# A nanobody against a winged helix-turn-helix regulator

An arginine ends the target's chain and marks one edge of a site that mixes charged loops with nonpolar side chains. The target is a winged helix-turn-helix transcriptional regulator from Eubacteriales, possibly a single domain of it, and the binder is a nanobody. Every structure and outcome here reflects a computed view of the interface, not a laboratory measurement.

Target: MDAARATVKKAGENVFLSQMEYRLLLMFMRNQGKVFTREEILSIVWEDSSQFLHRNTLTVYIKRLRQKLEDNPNEPEILKTIRETGYYIDR

Starting nanobody: QVQLQESGGGLVQAGGSLRLSCAASGSISSRYSLTWYRQAPGKQREWVATMHRSGSEYYASSVEGRFTLSRDNAKNTVYLQMNSLKPEDTAVYYCNLFQNGQQYWGQGTQVTVSS

Predicted complex (target, then binder):
Amino acid sequence: MDAARATVKKAGENVFLSQMEYRLLLMFMRNQGKVFTREEILSIVWEDSSQFLHRNTLTVYIKRLRQKLEDNPNEPEILKTIRETGYYIDR
Amino acid sequence: QVQLQESGGGLVQAGGSLRLSCAASGSISSRYSLTWYRQAPGKQREWVATMHRSGSEYYASSVEGRFTLSRDNAKNTVYLQMNSLKPEDTAVYYCNLFQNGQQYWGQGTQVTVSS
């Protein structure tokens, strides 16, 4: 399965996303500013997948997406966490 | 108050190019995000590309490699260069500007790509 679905330009370089990373980004970009709970994300993105996995799997994909989107993944400016609530793209 | 004016739409043959402009006037922040959306007849509005206030650019998979964002800060204008156009790119294109907790919409510009 082809992993490259979308491009992000970061410091002038193209960064390609896996299928699942792109599905996450697309969900957030269609609804910029909306805080998605972890349960909502799992339902929207993973519902039809044999990869309906432990909630820690979402944390791994968020980390991977941040590594591709953020200048400093440890201090995100784009894909943010609301502690104990969920995630959003900060507009 | 911010006002947006899209321009640059038109009729073009498949394989052709167009450059859309979104000119902003009024009280423009030094940090804003600008997003292009499009809506084809009978379809929901879809996300096309975002120039995020962080400086990063994002593109939907359907336009990746063909469309390019750029801006001219002196004119408060963001451009969408659309190359290798396809009939499925036919839509009304809208720009959306977000700053200081508020969003603003342009009126839209029609792009028609004939086969």

Numbering runs sequentially along each chain, without an antibody scheme. Each variant mutates the incumbent, the best nanobody so far, and is compared with it.

## Y59H

Problem: Does Y59H improve predicted recognition of the target?

Solution: No, predicted recognition worsens. Binder Y59, in CDR2, shares a backbone-to-backbone hydrogen bond with target T7, and the variant cannot be placed reliably. Histidine could make the same bond, so the contacts leave the loss unexplained.

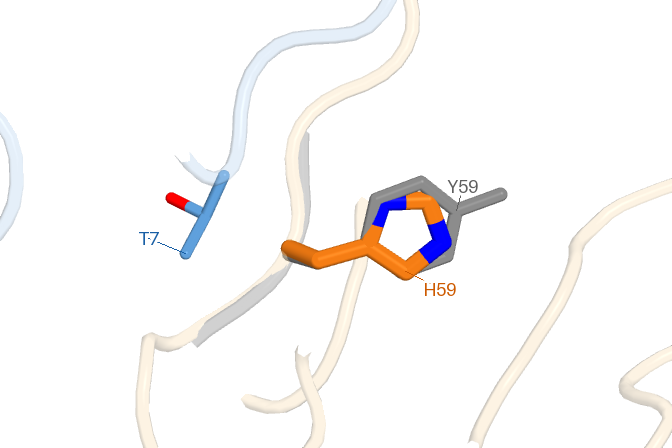
Y59H beside target T7, with the old side chain gray, the new one orange and target residues blue. The close-ups each come from a single predicted structure, whose polar contacts are dashed; some don't hold up in repeat predictions, and the text doesn't count them.

## R53Q

Problem: How does R53Q change modelled binding?

Solution: It erodes predicted binding. Binder R53, in CDR2, lies near the like charge of target K80, but forms a salt bridge with target D90 and hydrogen bonds to the D90 and R91 backbones. Neutral glutamine cannot keep the bridge, which may explain its uncertain placement.

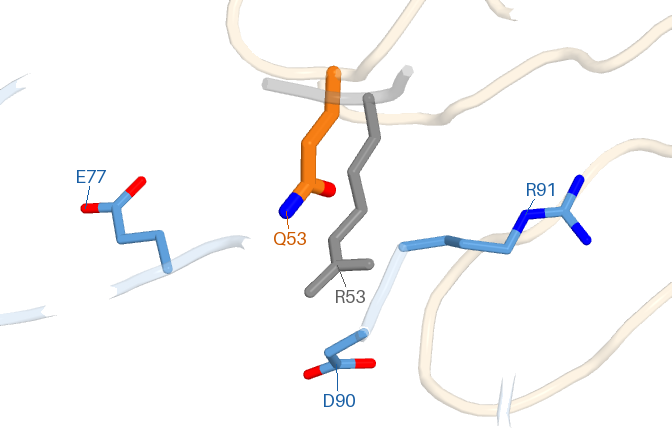
R53Q with target E77, D90 and R91.

## S56T

Problem: What would you expect from applying S56T?

Solution: Expect stronger binding, probably. Binder S56, in CDR2, grazes target K9, L69 and I78, and threonine also brushes V8 and K10. Elsewhere, binder R31 gains a salt bridge with target E77, and binder T50 settles against target M29. The added methyl group may seat the loop better. S56T joins the incumbent.

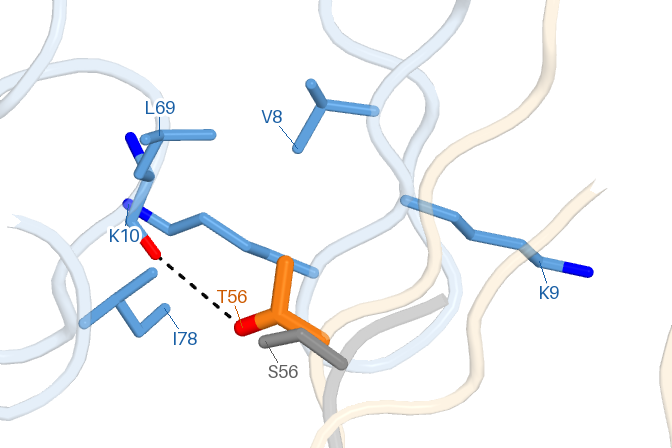
S56T with target V8, K9, K10, L69 and I78.

## Y58G

Problem: Is the Y58G variant predicted to bind worse than the incumbent?

Solution: Yes, it is predicted to be far worse. Binder Y58, in CDR2, rests against a nonpolar patch of target V8, M29, L69 and I78. Glycine yields no dependable complex, presumably because it has no side chain to cover the patch.

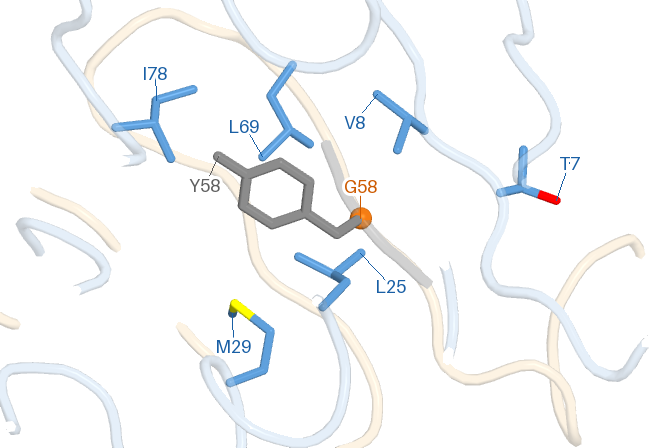
Y58G overlaid on the incumbent's pose, with target V8, M29, L69 and I78.

## Y58R

Problem: If Y58R were the only difference from the incumbent, would modelled binding stay the same?

Solution: No, it is predicted to decrease sharply. The tyrosine's packing gives way to an unresolved interface. Burying a charge among the target's hydrophobic side chains is probably costly.

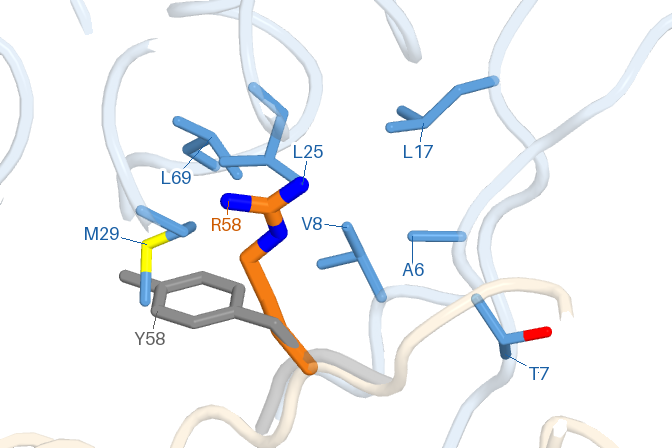
Y58R overlaid on the incumbent's pose, with target V8, L25, M29 and L69.

## S33Q

Problem: Does S33Q improve predicted recognition?

Solution: No, predicted recognition worsens greatly. Binder S33, in CDR1, only skims target R91, yet the glutamine variant has no trustworthy placement. Crowding is possible, though so light a contact explains little.

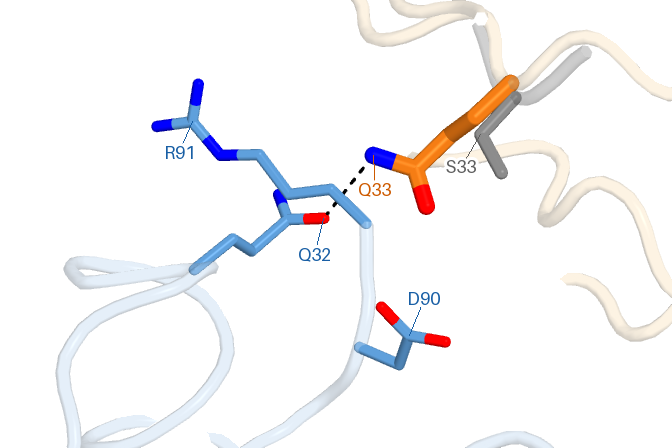
S33Q with target Q32, D90 and R91.

## S54E

Problem: What does S54E do to modelled binding?

Solution: It erodes predicted binding. Binder S54, in CDR2, lightly meets target E77 and I78. Glutamate leaves the complex uncertain, plausibly because its negative charge repels E77.

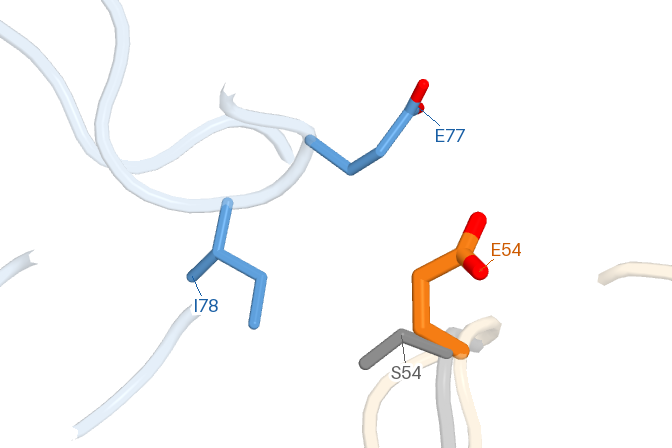
S54E with target E77 and I78.

## Y58Q

Problem: What would you expect from applying Y58Q?

Solution: Expect much weaker binding, likely. A polar amide replaces the binder's aromatic ring, and no clear arrangement emerges. Target V8, M29, L69 and I78 have no side-chain groups well suited to satisfying its hydrogen bonds.

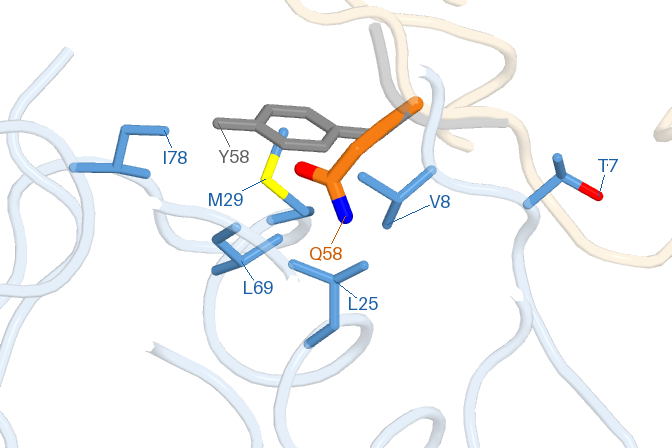
Y58Q overlaid on the incumbent's pose, with target V8, M29, L69 and I78.

## T56R

Problem: Is the T56R variant predicted to bind worse than the incumbent?

Solution: Yes, it is predicted to be far worse. Binder T56 sits lightly among target V8, K9, K10, L69 and I78, whereas the arginine variant finds no settled position. Its length may be hard to accommodate, and the lysines may repel it.

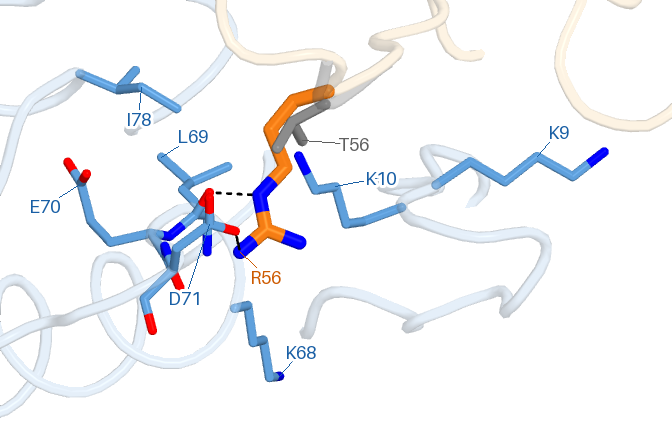
T56R with target K9, K10, L69 and I78.

## Y58S

Problem: With Y58S as the only difference, would modelled binding stay the same?

Solution: No, it is predicted to drop steeply. No reliable interface replaces the tyrosine's contacts. Serine's small, polar side chain probably offers the target's hydrophobic patch too little nonpolar surface.

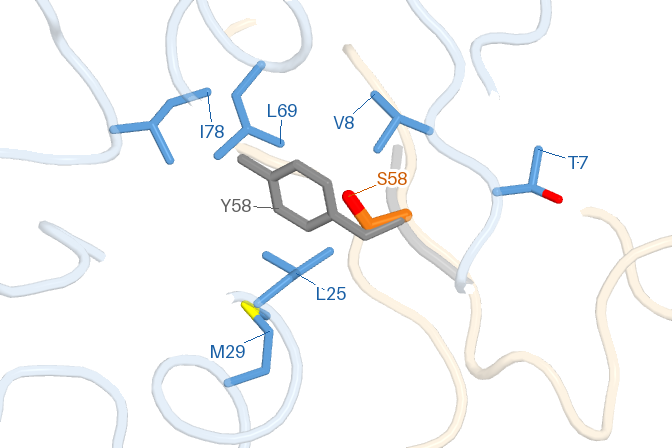
Y58S overlaid on the incumbent's pose, with target V8, M29, L69 and I78.

## T50I

Problem: Does T50I improve predicted recognition?

Solution: No, predicted recognition worsens. Binder T50, in CDR2, leans on target M29, while the isoleucine variant's placement is doubtful. Extra bulk may matter, as may losing the hydroxyl, since T50 hydrogen-bonds to target Q32 in the starting model.

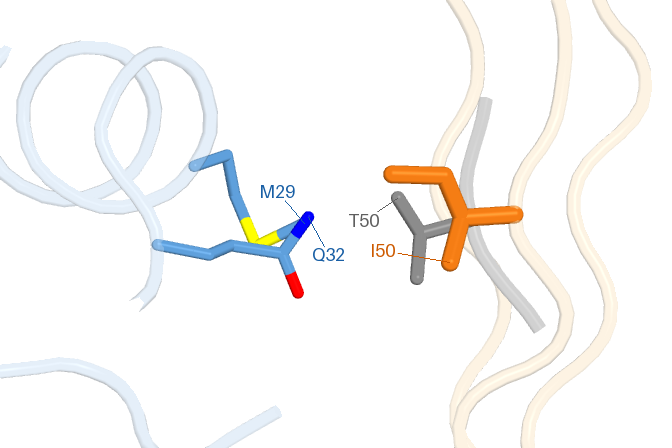
T50I with target M29 and Q32.

## R53E

Problem: How does R53E change modelled binding?

Solution: It severely erodes predicted binding. Reversing the charge turns the binder's salt bridge with target D90 into a likely repulsion. No credible complex results, even though glutamate might suit nearby target K80.

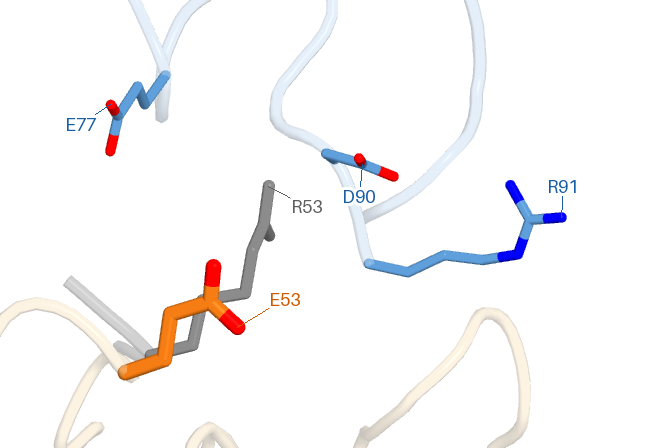
R53E with target E77, D90 and R91.

## T56Q

Problem: What would you expect from applying T56Q?

Solution: Expect much weaker binding, likely. Threonine's light contacts around target K9 and I78 give way to an uncertain interface. Since neutral glutamine fares as poorly as arginine, length looks a better shared explanation than charge.

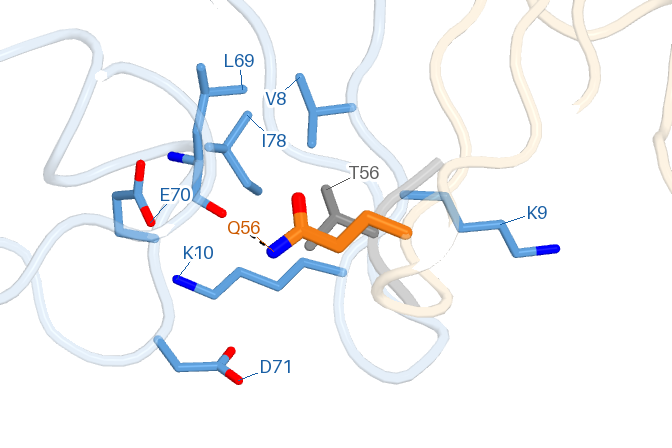
T56Q with target V8, K9, K10, L69 and I78.

## R53Y

Problem: Is the R53Y variant predicted to bind worse than the incumbent?

Solution: Yes, it is predicted to be worse. Tyrosine is large and can donate a hydrogen bond, but it cannot form a salt bridge with target D90. The complex stays unresolved, suggesting that bulk does not replace positive charge.

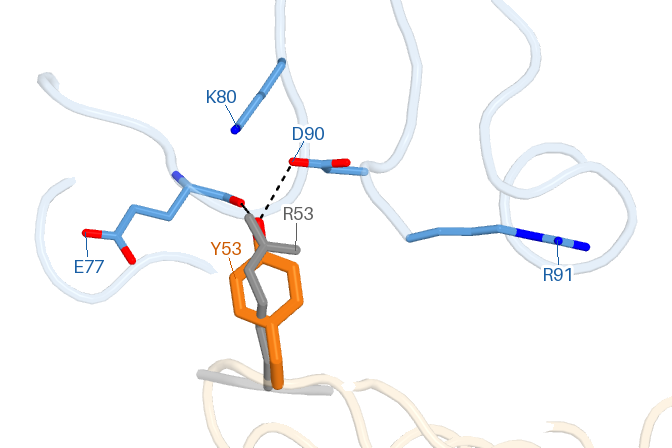
R53Y with target E77, K80, D90 and R91.

## R53T

Problem: With R53T as the only difference, would modelled binding stay the same?

Solution: No, it is predicted to decrease sharply. The variant lacks a firm placement. Threonine gives up the charge and probably also the reach that lets arginine hydrogen-bond to the backbone of target D90 and R91.

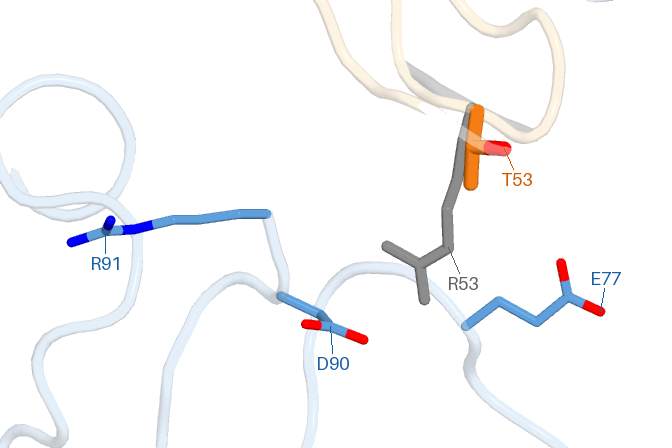
R53T with target E77, D90 and R91.

## Y58N

Problem: Does Y58N improve predicted recognition?

Solution: No, predicted recognition worsens greatly. The tyrosine's packing is replaced by no dependable interface. Like glutamine, asparagine brings an amide that seems poorly matched to the nonpolar surface around target M29.

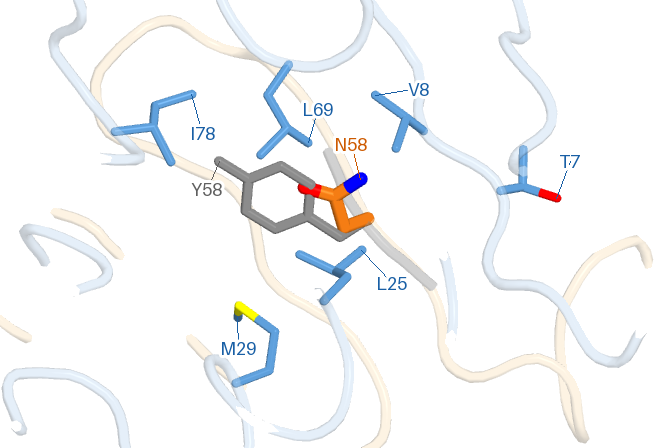
Y58N overlaid on the incumbent's pose, with target V8, M29, L69 and I78.

## Y58V

Problem: What does Y58V do to modelled binding?

Solution: It greatly boosts predicted binding. Where tyrosine meets target V8, M29, L69 and I78, valine nestles against L25 and M29 on the target's helix. Binder H52 also gains packing against target E77. The position seems to need nonpolar character more than size, and a compact side chain may let CDR2 sit more snugly. Y58V joins S56T in the incumbent.

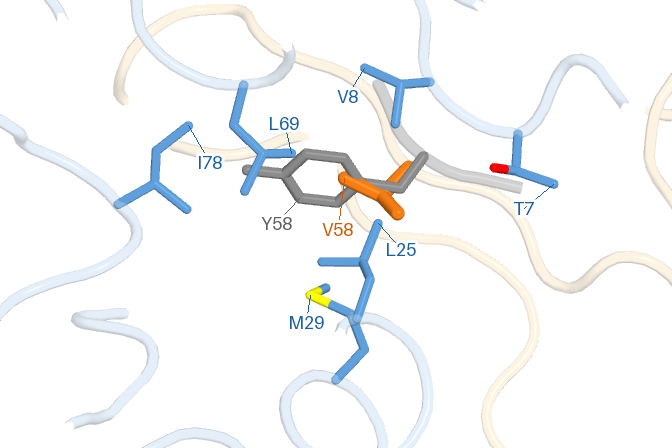
Y58V with target V8, L25, M29, L69 and I78.

## Q103E

Problem: What would you expect from applying Q103E?

Solution: Expect stronger binding, probably. Binder Q103, in CDR3, makes only glancing contact with target R91. Glutamate has nearly the same shape but is negatively charged, and its new salt bridge with R91 likely explains the gain. Q103E is carried forward.

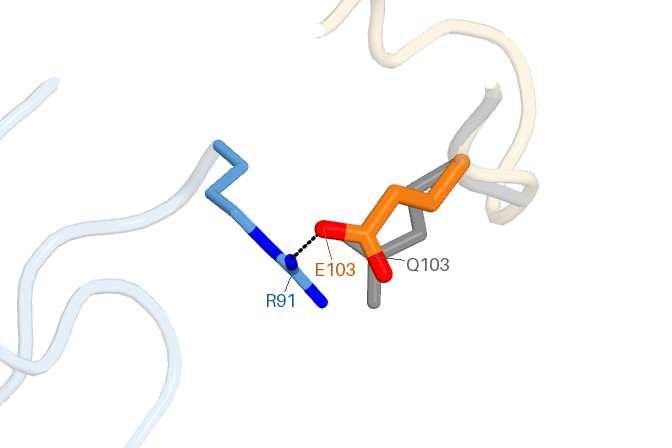
Q103E with target R91.

## The resulting design

The best design is S56T+Y58V+Q103E. It has a confidently modelled interface and is predicted to bind far better than the starting nanobody.

Final nanobody: QVQLQESGGGLVQAGGSLRLSCAASGSISSRYSLTWYRQAPGKQREWVATMHRSGTEVYASSVEGRFTLSRDNAKNTVYLQMNSLKPEDTAVYYCNLFQNGQEYWGQGTQVTVSS

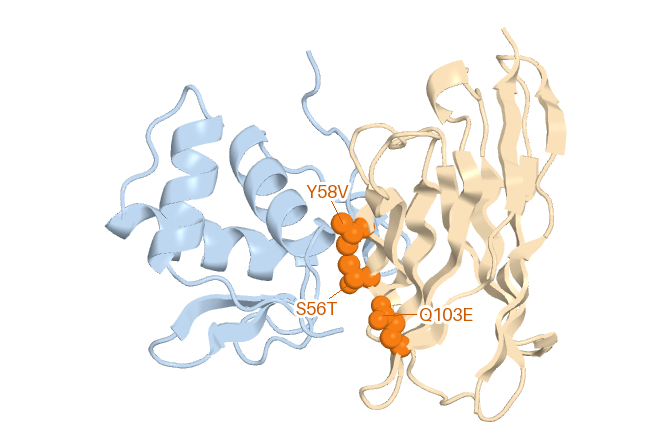
The final complex, with the target pale blue, the binder pale orange and the side chains changed by S56T+Y58V+Q103E as orange spheres.

## What this target wants

The predictions favor an interface carried mainly by CDR2. Binder position 58 does best with a compact hydrophobic side chain, valine, against target L25 and M29, with binder W47 and T50 also covering M29. Position 56 favors threonine, which in the final model lies against target I78 and hydrogen-bonds to the L69 backbone. Binder E57 and Y59 pair their backbones with target K9 and T7.

In the target's loops, the predictions favor complementary charges: binder R53 facing target E77 and D90, binder R31 facing E77, and binder E103 facing R91.

They disfavor glycine and the polar or charged side chains tried at binder position 58, long side chains at 56, and every tested replacement of R53. They also favor keeping S33, T50, S54 and Y59, although each of those preferences rests on a single substitution.